# Mutating a nanobody against a Paenibacillus FeS cluster biogenesis domain-containing protein

The target, a Paenibacillus FeS cluster biogenesis domain-containing protein: MKLSVDKHAAELYIREMGLAAGDALRIFVRLGGCGSVQPGLSLGIMKEVPRDPGIEQVVEGVRFYMEKDNLWYLDNRDLYVRYDGSEDDVYFDVQ

The starting nanobody, numbered sequentially along its chain: QVQLQESGGGLVQAGGSLRLSCAASGNIRGIEAMGWYRQAPGKERELVAGISIDGDTNYADSVKGRFTISRDNAKNTVYLQMNSLKPEDTAVYYCAVEKKFEGLSTGFMRYWGQGTQVTVSS

All structures and binding outcomes here are computed, not measured.

## Asp56Ile + Ser105Arg

Weaker or stronger: the binder with Asp56Ile + Ser105Arg?

Result: Predicted stronger, so this candidate becomes the reference on which we build. In CDR3, Ser105 hydrogen-bonds to target Asp89, whereas arginine forms a salt bridge. In CDR2, Ile56 only grazes target Leu31, Gly32 and Gly40. Either mutation could be responsible.

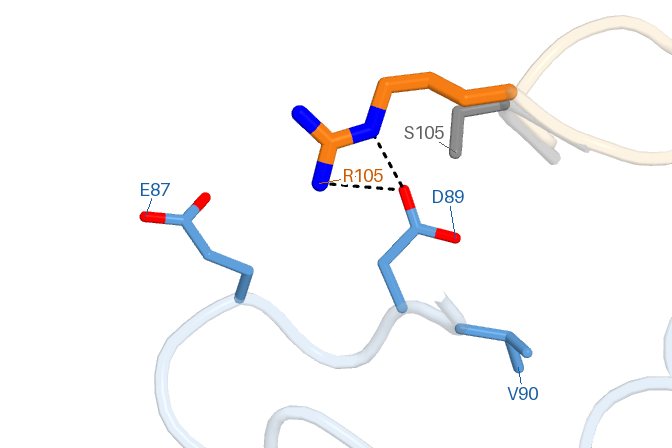
Ser105Arg, old side chain gray and new orange, with target Glu87, Asp89 and Val90 in blue. Throughout, dashed lines are the polar contacts of just the one model drawn; the text counts only contacts that most of the models share.

## Ser52Tyr + Asn58Ser + Leu104Arg

How is binding affected by Ser52Tyr + Asn58Ser + Leu104Arg?

Result: Very negatively, in the prediction, and no reliable pose emerges. In the reference, Ser52 and Asn58 touch target Leu31, while Leu104 nestles against target Leu12, Tyr13, Glu16 and Met17. Arginine may suit that largely hydrophobic helical patch poorly.

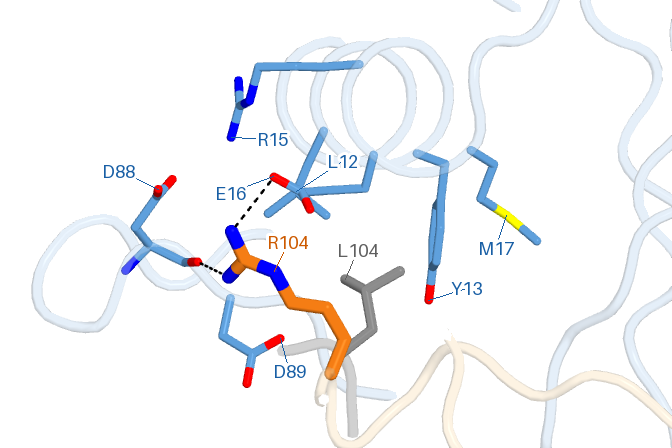
Leu104Arg with target Leu12, Tyr13, Glu16 and Met17.

## Ile56Leu + Phe101Ala

Is the binder worse than the reference after Ile56Leu + Phe101Ala?

Result: Yes, it is predicted to bind far worse, and it cannot be placed with confidence. Ile56 makes only glancing contacts, while Phe101 rests on target Met17. Shrinking that ring to a methyl group may remove support for CDR3.

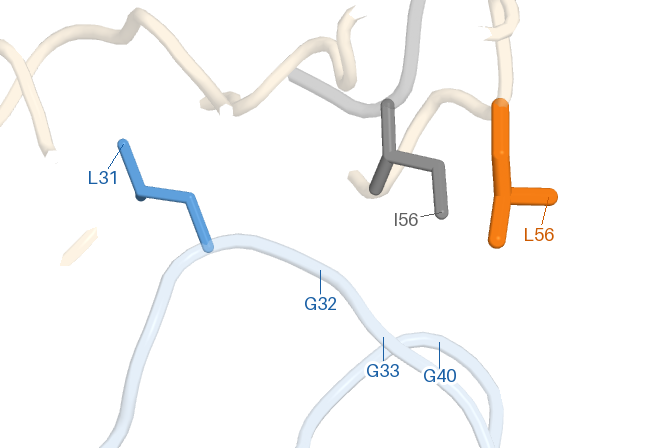
Ile56Leu with target Leu31, Gly32 and Gly40.

## Phe101Pro + Thr106Leu

What does Phe101Pro + Thr106Leu do to complex formation?

Result: Complex formation is predicted to be disfavored. The pose shifts, and position 101 leaves target Met17. Thr106 hydrogen-bonds to target Tyr13 and pairs backbones with target Ile45; leucine trades those bonds for packing on the target's helix and Val90, plausibly a poor exchange.

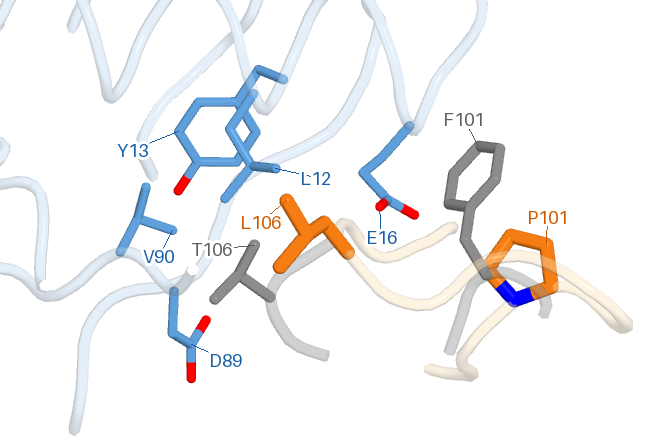
Phe101Pro + Thr106Leu with target Tyr13 and Val90, the old binder overlaid on the new pose.

## Phe101Leu + Thr106Asn

What is Phe101Leu + Thr106Asn likely to do to binding?

Result: It is predicted to enhance it, and both mutations carry forward. Asn106 keeps threonine's bonds and adds one to the backbone of target Val90, which may help. The pose shifts, and Leu101 has no lasting target contact, so phenylalanine's packing appears dispensable.

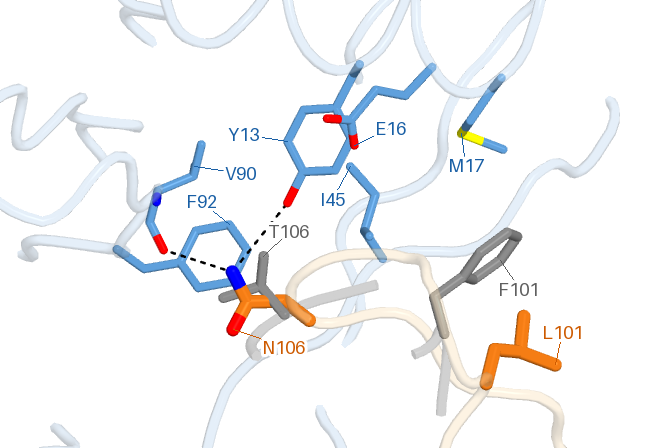
Phe101Leu + Thr106Asn with target Tyr13, Ile45 and Val90.

## Glu98Asp + Gly107Leu

How does predicted affinity change with Glu98Asp + Gly107Leu?

Result: Predicted affinity falls, and the reference stands. The shorter Asp98 still bonds to the backbone of target Leu31 but stops packing against target Arg30 and Leu31. Leu107 fills space beside target Met17 and Ile45, apparently without compensating.

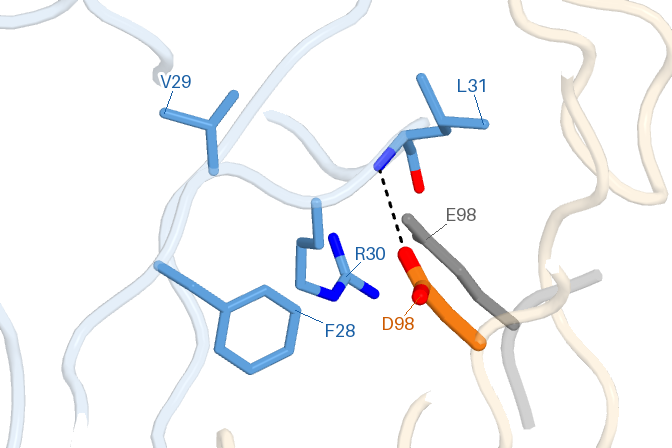
Glu98Asp with target Arg30 and Leu31.

## Glu98Asp + Met109Thr

Weaker or stronger: the binder with Glu98Asp + Met109Thr?

Result: Predicted weaker. Asp98 again keeps its hydrogen bond and loses its packing. Thr109 merely brushes target Met46, where methionine has no stable contact, and binder Asn106 loses its bond to target Tyr13.

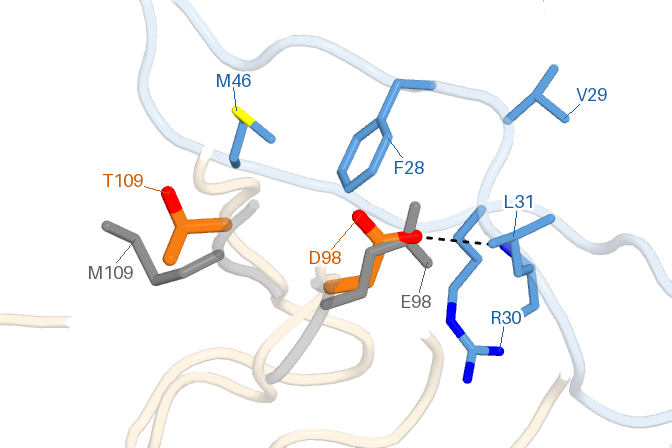
Glu98Asp + Met109Thr with target Arg30, Leu31 and Met46.

## Thr57Glu + Phe108Arg

How is binding affected by Thr57Glu + Phe108Arg?

Result: Predicted binding suffers badly, with no dependable pose. Thr57 is peripheral, but Phe108 lies against target Phe28, Arg30 and Gly44 and pairs backbones with target Ile45. Arginine would probably sacrifice aromatic packing and bring like charges together.

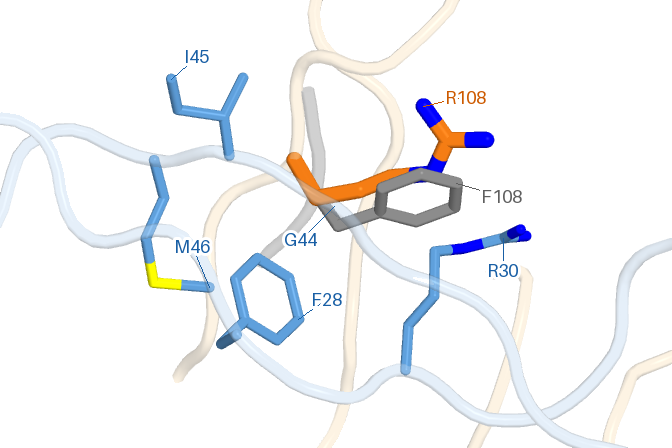
Phe108Arg with target Phe28, Arg30 and Ile45.

## Ser52Gln + Gly107Met

Is the binder worse than the reference after Ser52Gln + Gly107Met?

Result: Yes, it is predicted to bind worse. Both positions gain contact: Gln52 bonds to the backbone of target Gly32, and Met107 meets target Tyr13, Met17 and Ile45. However, binder Leu47 leaves target Leu31 and Leu41, which may offset the gains.

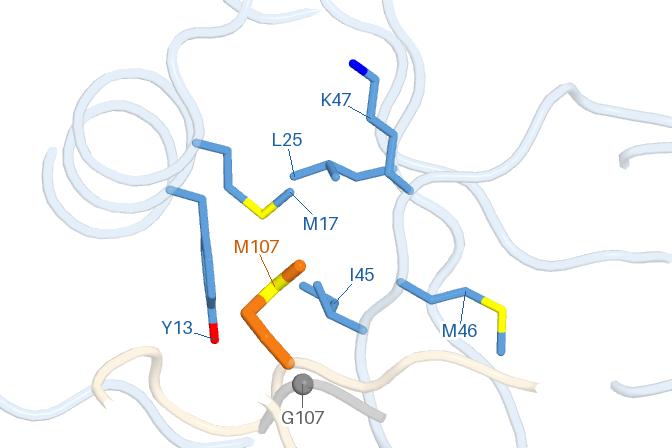
Gly107Met with target Tyr13, Met17 and Ile45.

## Gly50Asn + Asn58Met

What does Gly50Asn + Asn58Met do to complex formation?

Result: Complex formation is predicted to be disfavored. Both new side chains press on target Leu31, and position 58 leaves target Gly40. The pose shifts and binder Ala33 and Leu47 lose that same leucine, suggesting crowding.

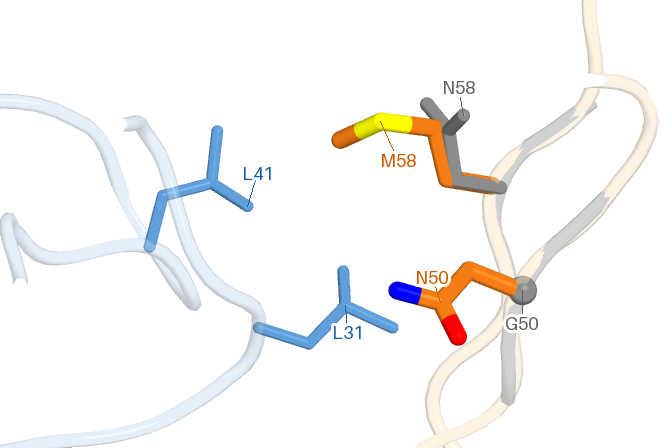
Gly50Asn + Asn58Met with target Leu31 and Leu41, the old binder overlaid on the new pose.

## Glu98Asp + Gly107Leu + Met109Thr

What is Glu98Asp + Gly107Leu + Met109Thr likely to do to binding?

Result: It is predicted to enhance it, making this candidate the reference. Asp98 now retains both its backbone partner and its packing on target Arg30. Leu107 reaches target Tyr13 and Met17, while Thr109 skims target Met46. Asp98 with either mutation alone fares worse, so their effects appear interdependent.

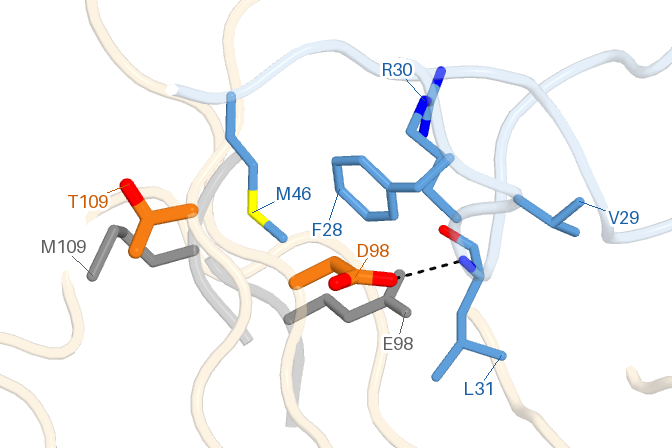
Glu98Asp + Met109Thr with target Arg30, Leu31 and Met46.

## Asp98Ile + Thr109Val

How does predicted affinity change with Asp98Ile + Thr109Val?

Result: Predicted affinity falls steeply. Ile98 touches target Phe28 instead of Arg30, and its side chain cannot hydrogen-bond to target Leu31. Val109 remains as marginal as threonine, so losing the acid is the likelier cause.

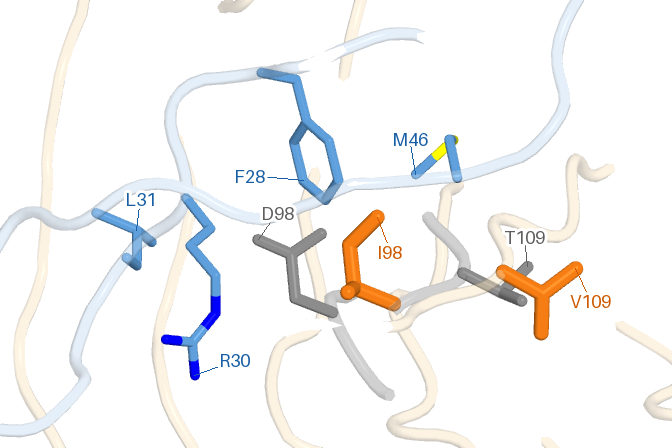
Asp98Ile + Thr109Val with target Phe28, Arg30 and Met46.

## Thr57Ile + Ala96Arg + Leu104Gln

Weaker or stronger: the binder with Thr57Ile + Ala96Arg + Leu104Gln?

Result: Predicted much weaker. Gln104 abandons leucine's seat on target Leu12, Tyr13 and Glu16, consistent with a hydrophobic preference there. Positions 57 and 96 make little contact before or after, though the bulky Arg96 could also contribute.

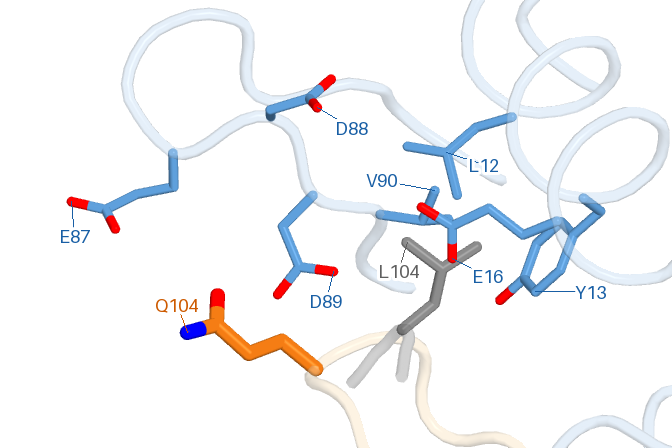
Leu104Gln with target Leu12, Tyr13, Glu16 and Asp89.

## Ala33Trp + Leu104Ile

How is binding affected by Ala33Trp + Leu104Ile?

Result: Negatively, as modelled. Trp33 still meets target Leu31 and Ile104 still meets the helix, so these contacts don't explain the decline. The pose shifts, however, breaking the salt bridge between binder Glu44 and target Arg51 and parting binder Leu47 from target Leu41.

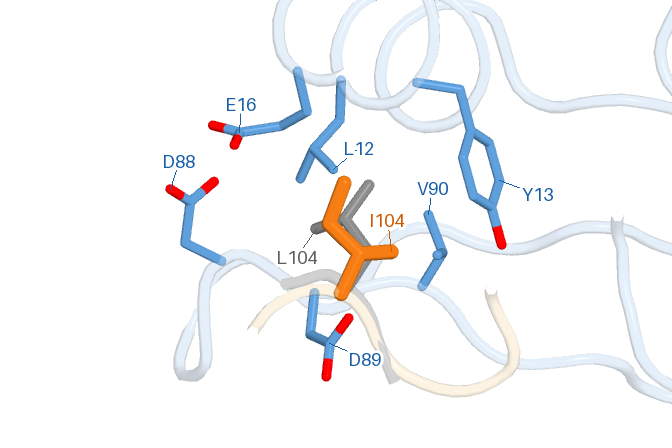
Leu104Ile with target Leu12, Tyr13 and Glu16.

## Arg105Ser + Asn106Thr

Is the binder worse than the reference after Arg105Ser + Asn106Thr?

Result: No, it is predicted to bind better, and both reversions are kept. Ser105 replaces salt bridges to target Asp84 and Asp89 with a hydrogen bond to Asp89. Thr106 bonds to target Tyr13, which Asn106 no longer does. Both discarded residues arrived in improved candidates, so their value may depend on context, or their partners may have supplied those gains.

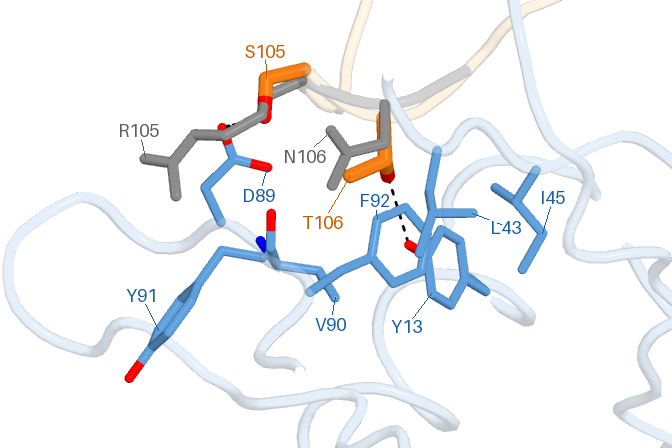
Arg105Ser + Asn106Thr with target Tyr13, Ile45 and Asp89.

## Gly35Ala + Arg110Ala

What does Gly35Ala + Arg110Ala do to complex formation?

Result: Complex formation is predicted to be strongly disfavored. Ala110 still touches target Met46 but loses arginine's packing on target Phe28 and its bond to the backbone of target Val29, a plausible cause. Position 35 only grazes target Leu31 either way.

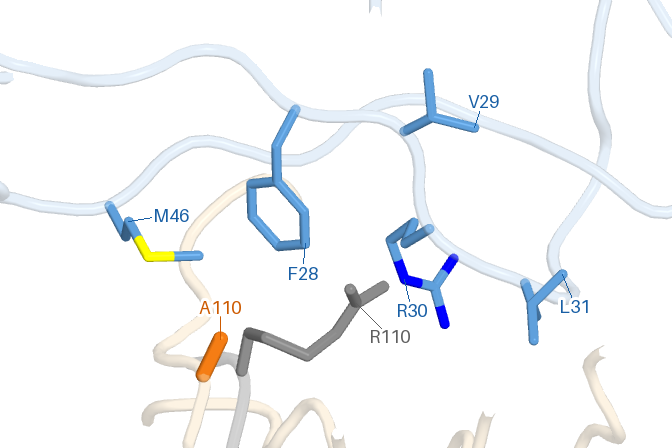
Arg110Ala with target Phe28, Val29 and Met46.

## Phe108Trp + Arg110Phe

What is Phe108Trp + Arg110Phe likely to do to binding?

Result: It is expected to diminish it greatly, so the reference stands. Trp108 preserves phenylalanine's contacts. Phe110 lies against target Phe28 and Leu31 but offers no bond to target Val29, and binder Glu32 loses its salt bridge to target Arg30. Bulk alone seems not to replace arginine.

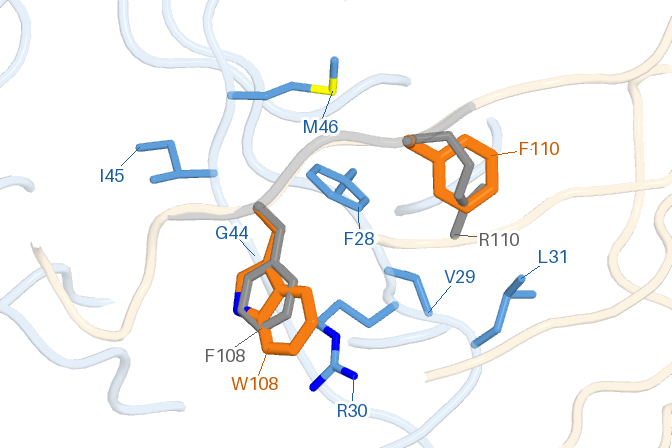
Phe108Trp + Arg110Phe with target Phe28, Val29 and Arg30.

## What does this target want from a binder?

The best design overall: QVQLQESGGGLVQAGGSLRLSCAASGNIRGIEAMGWYRQAPGKERELVAGISIDGITNYADSVKGRFTISRDNAKNTVYLQMNSLKPEDTAVYYCAVDKKLEGLSTLFTRYWGQGTQVTVSS

It carries Asp56Ile + Glu98Asp + Phe101Leu + Gly107Leu + Met109Thr and is predicted to bind far better than the start.

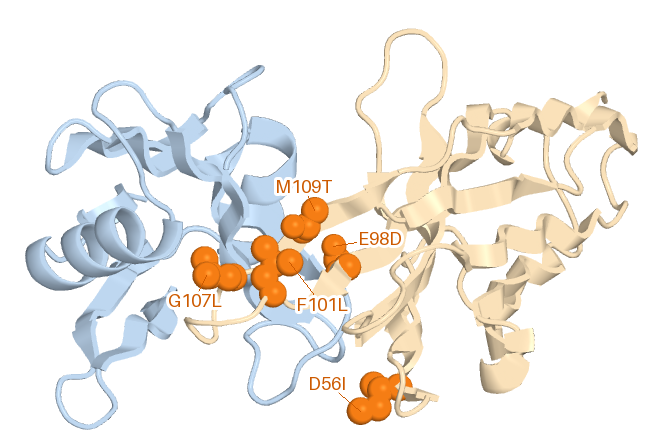
The final complex, target pale blue and binder pale orange, with side chains that differ from the start as orange spheres.

The predictions favor an interface carried by CDR3. Against the target's helix, they favor leucine at binder position 104 and, alongside Asp98 and Thr109, at 107. Between these, small hydroxyl side chains suit the final design: Ser105 bonds to target Asp89 and Thr106 to target Tyr13.

Along the target's strands, they favor an acid at 98 to bond with the backbone of target Leu31, phenylalanine at 108 against target Phe28 and Arg30, and arginine at 110 to reach the backbone of target Val29. Binder residues 106 and 108 also pair backbones with target Ile45.

The predictions disfavor candidates that make 104 polar, put positive charge at 108, strip hydrogen-bonding groups from 98, 106 or 110, or add bulk around target Leu31. These lessons are inferred from combined mutations, and a mutation that loses in one combination can win in another.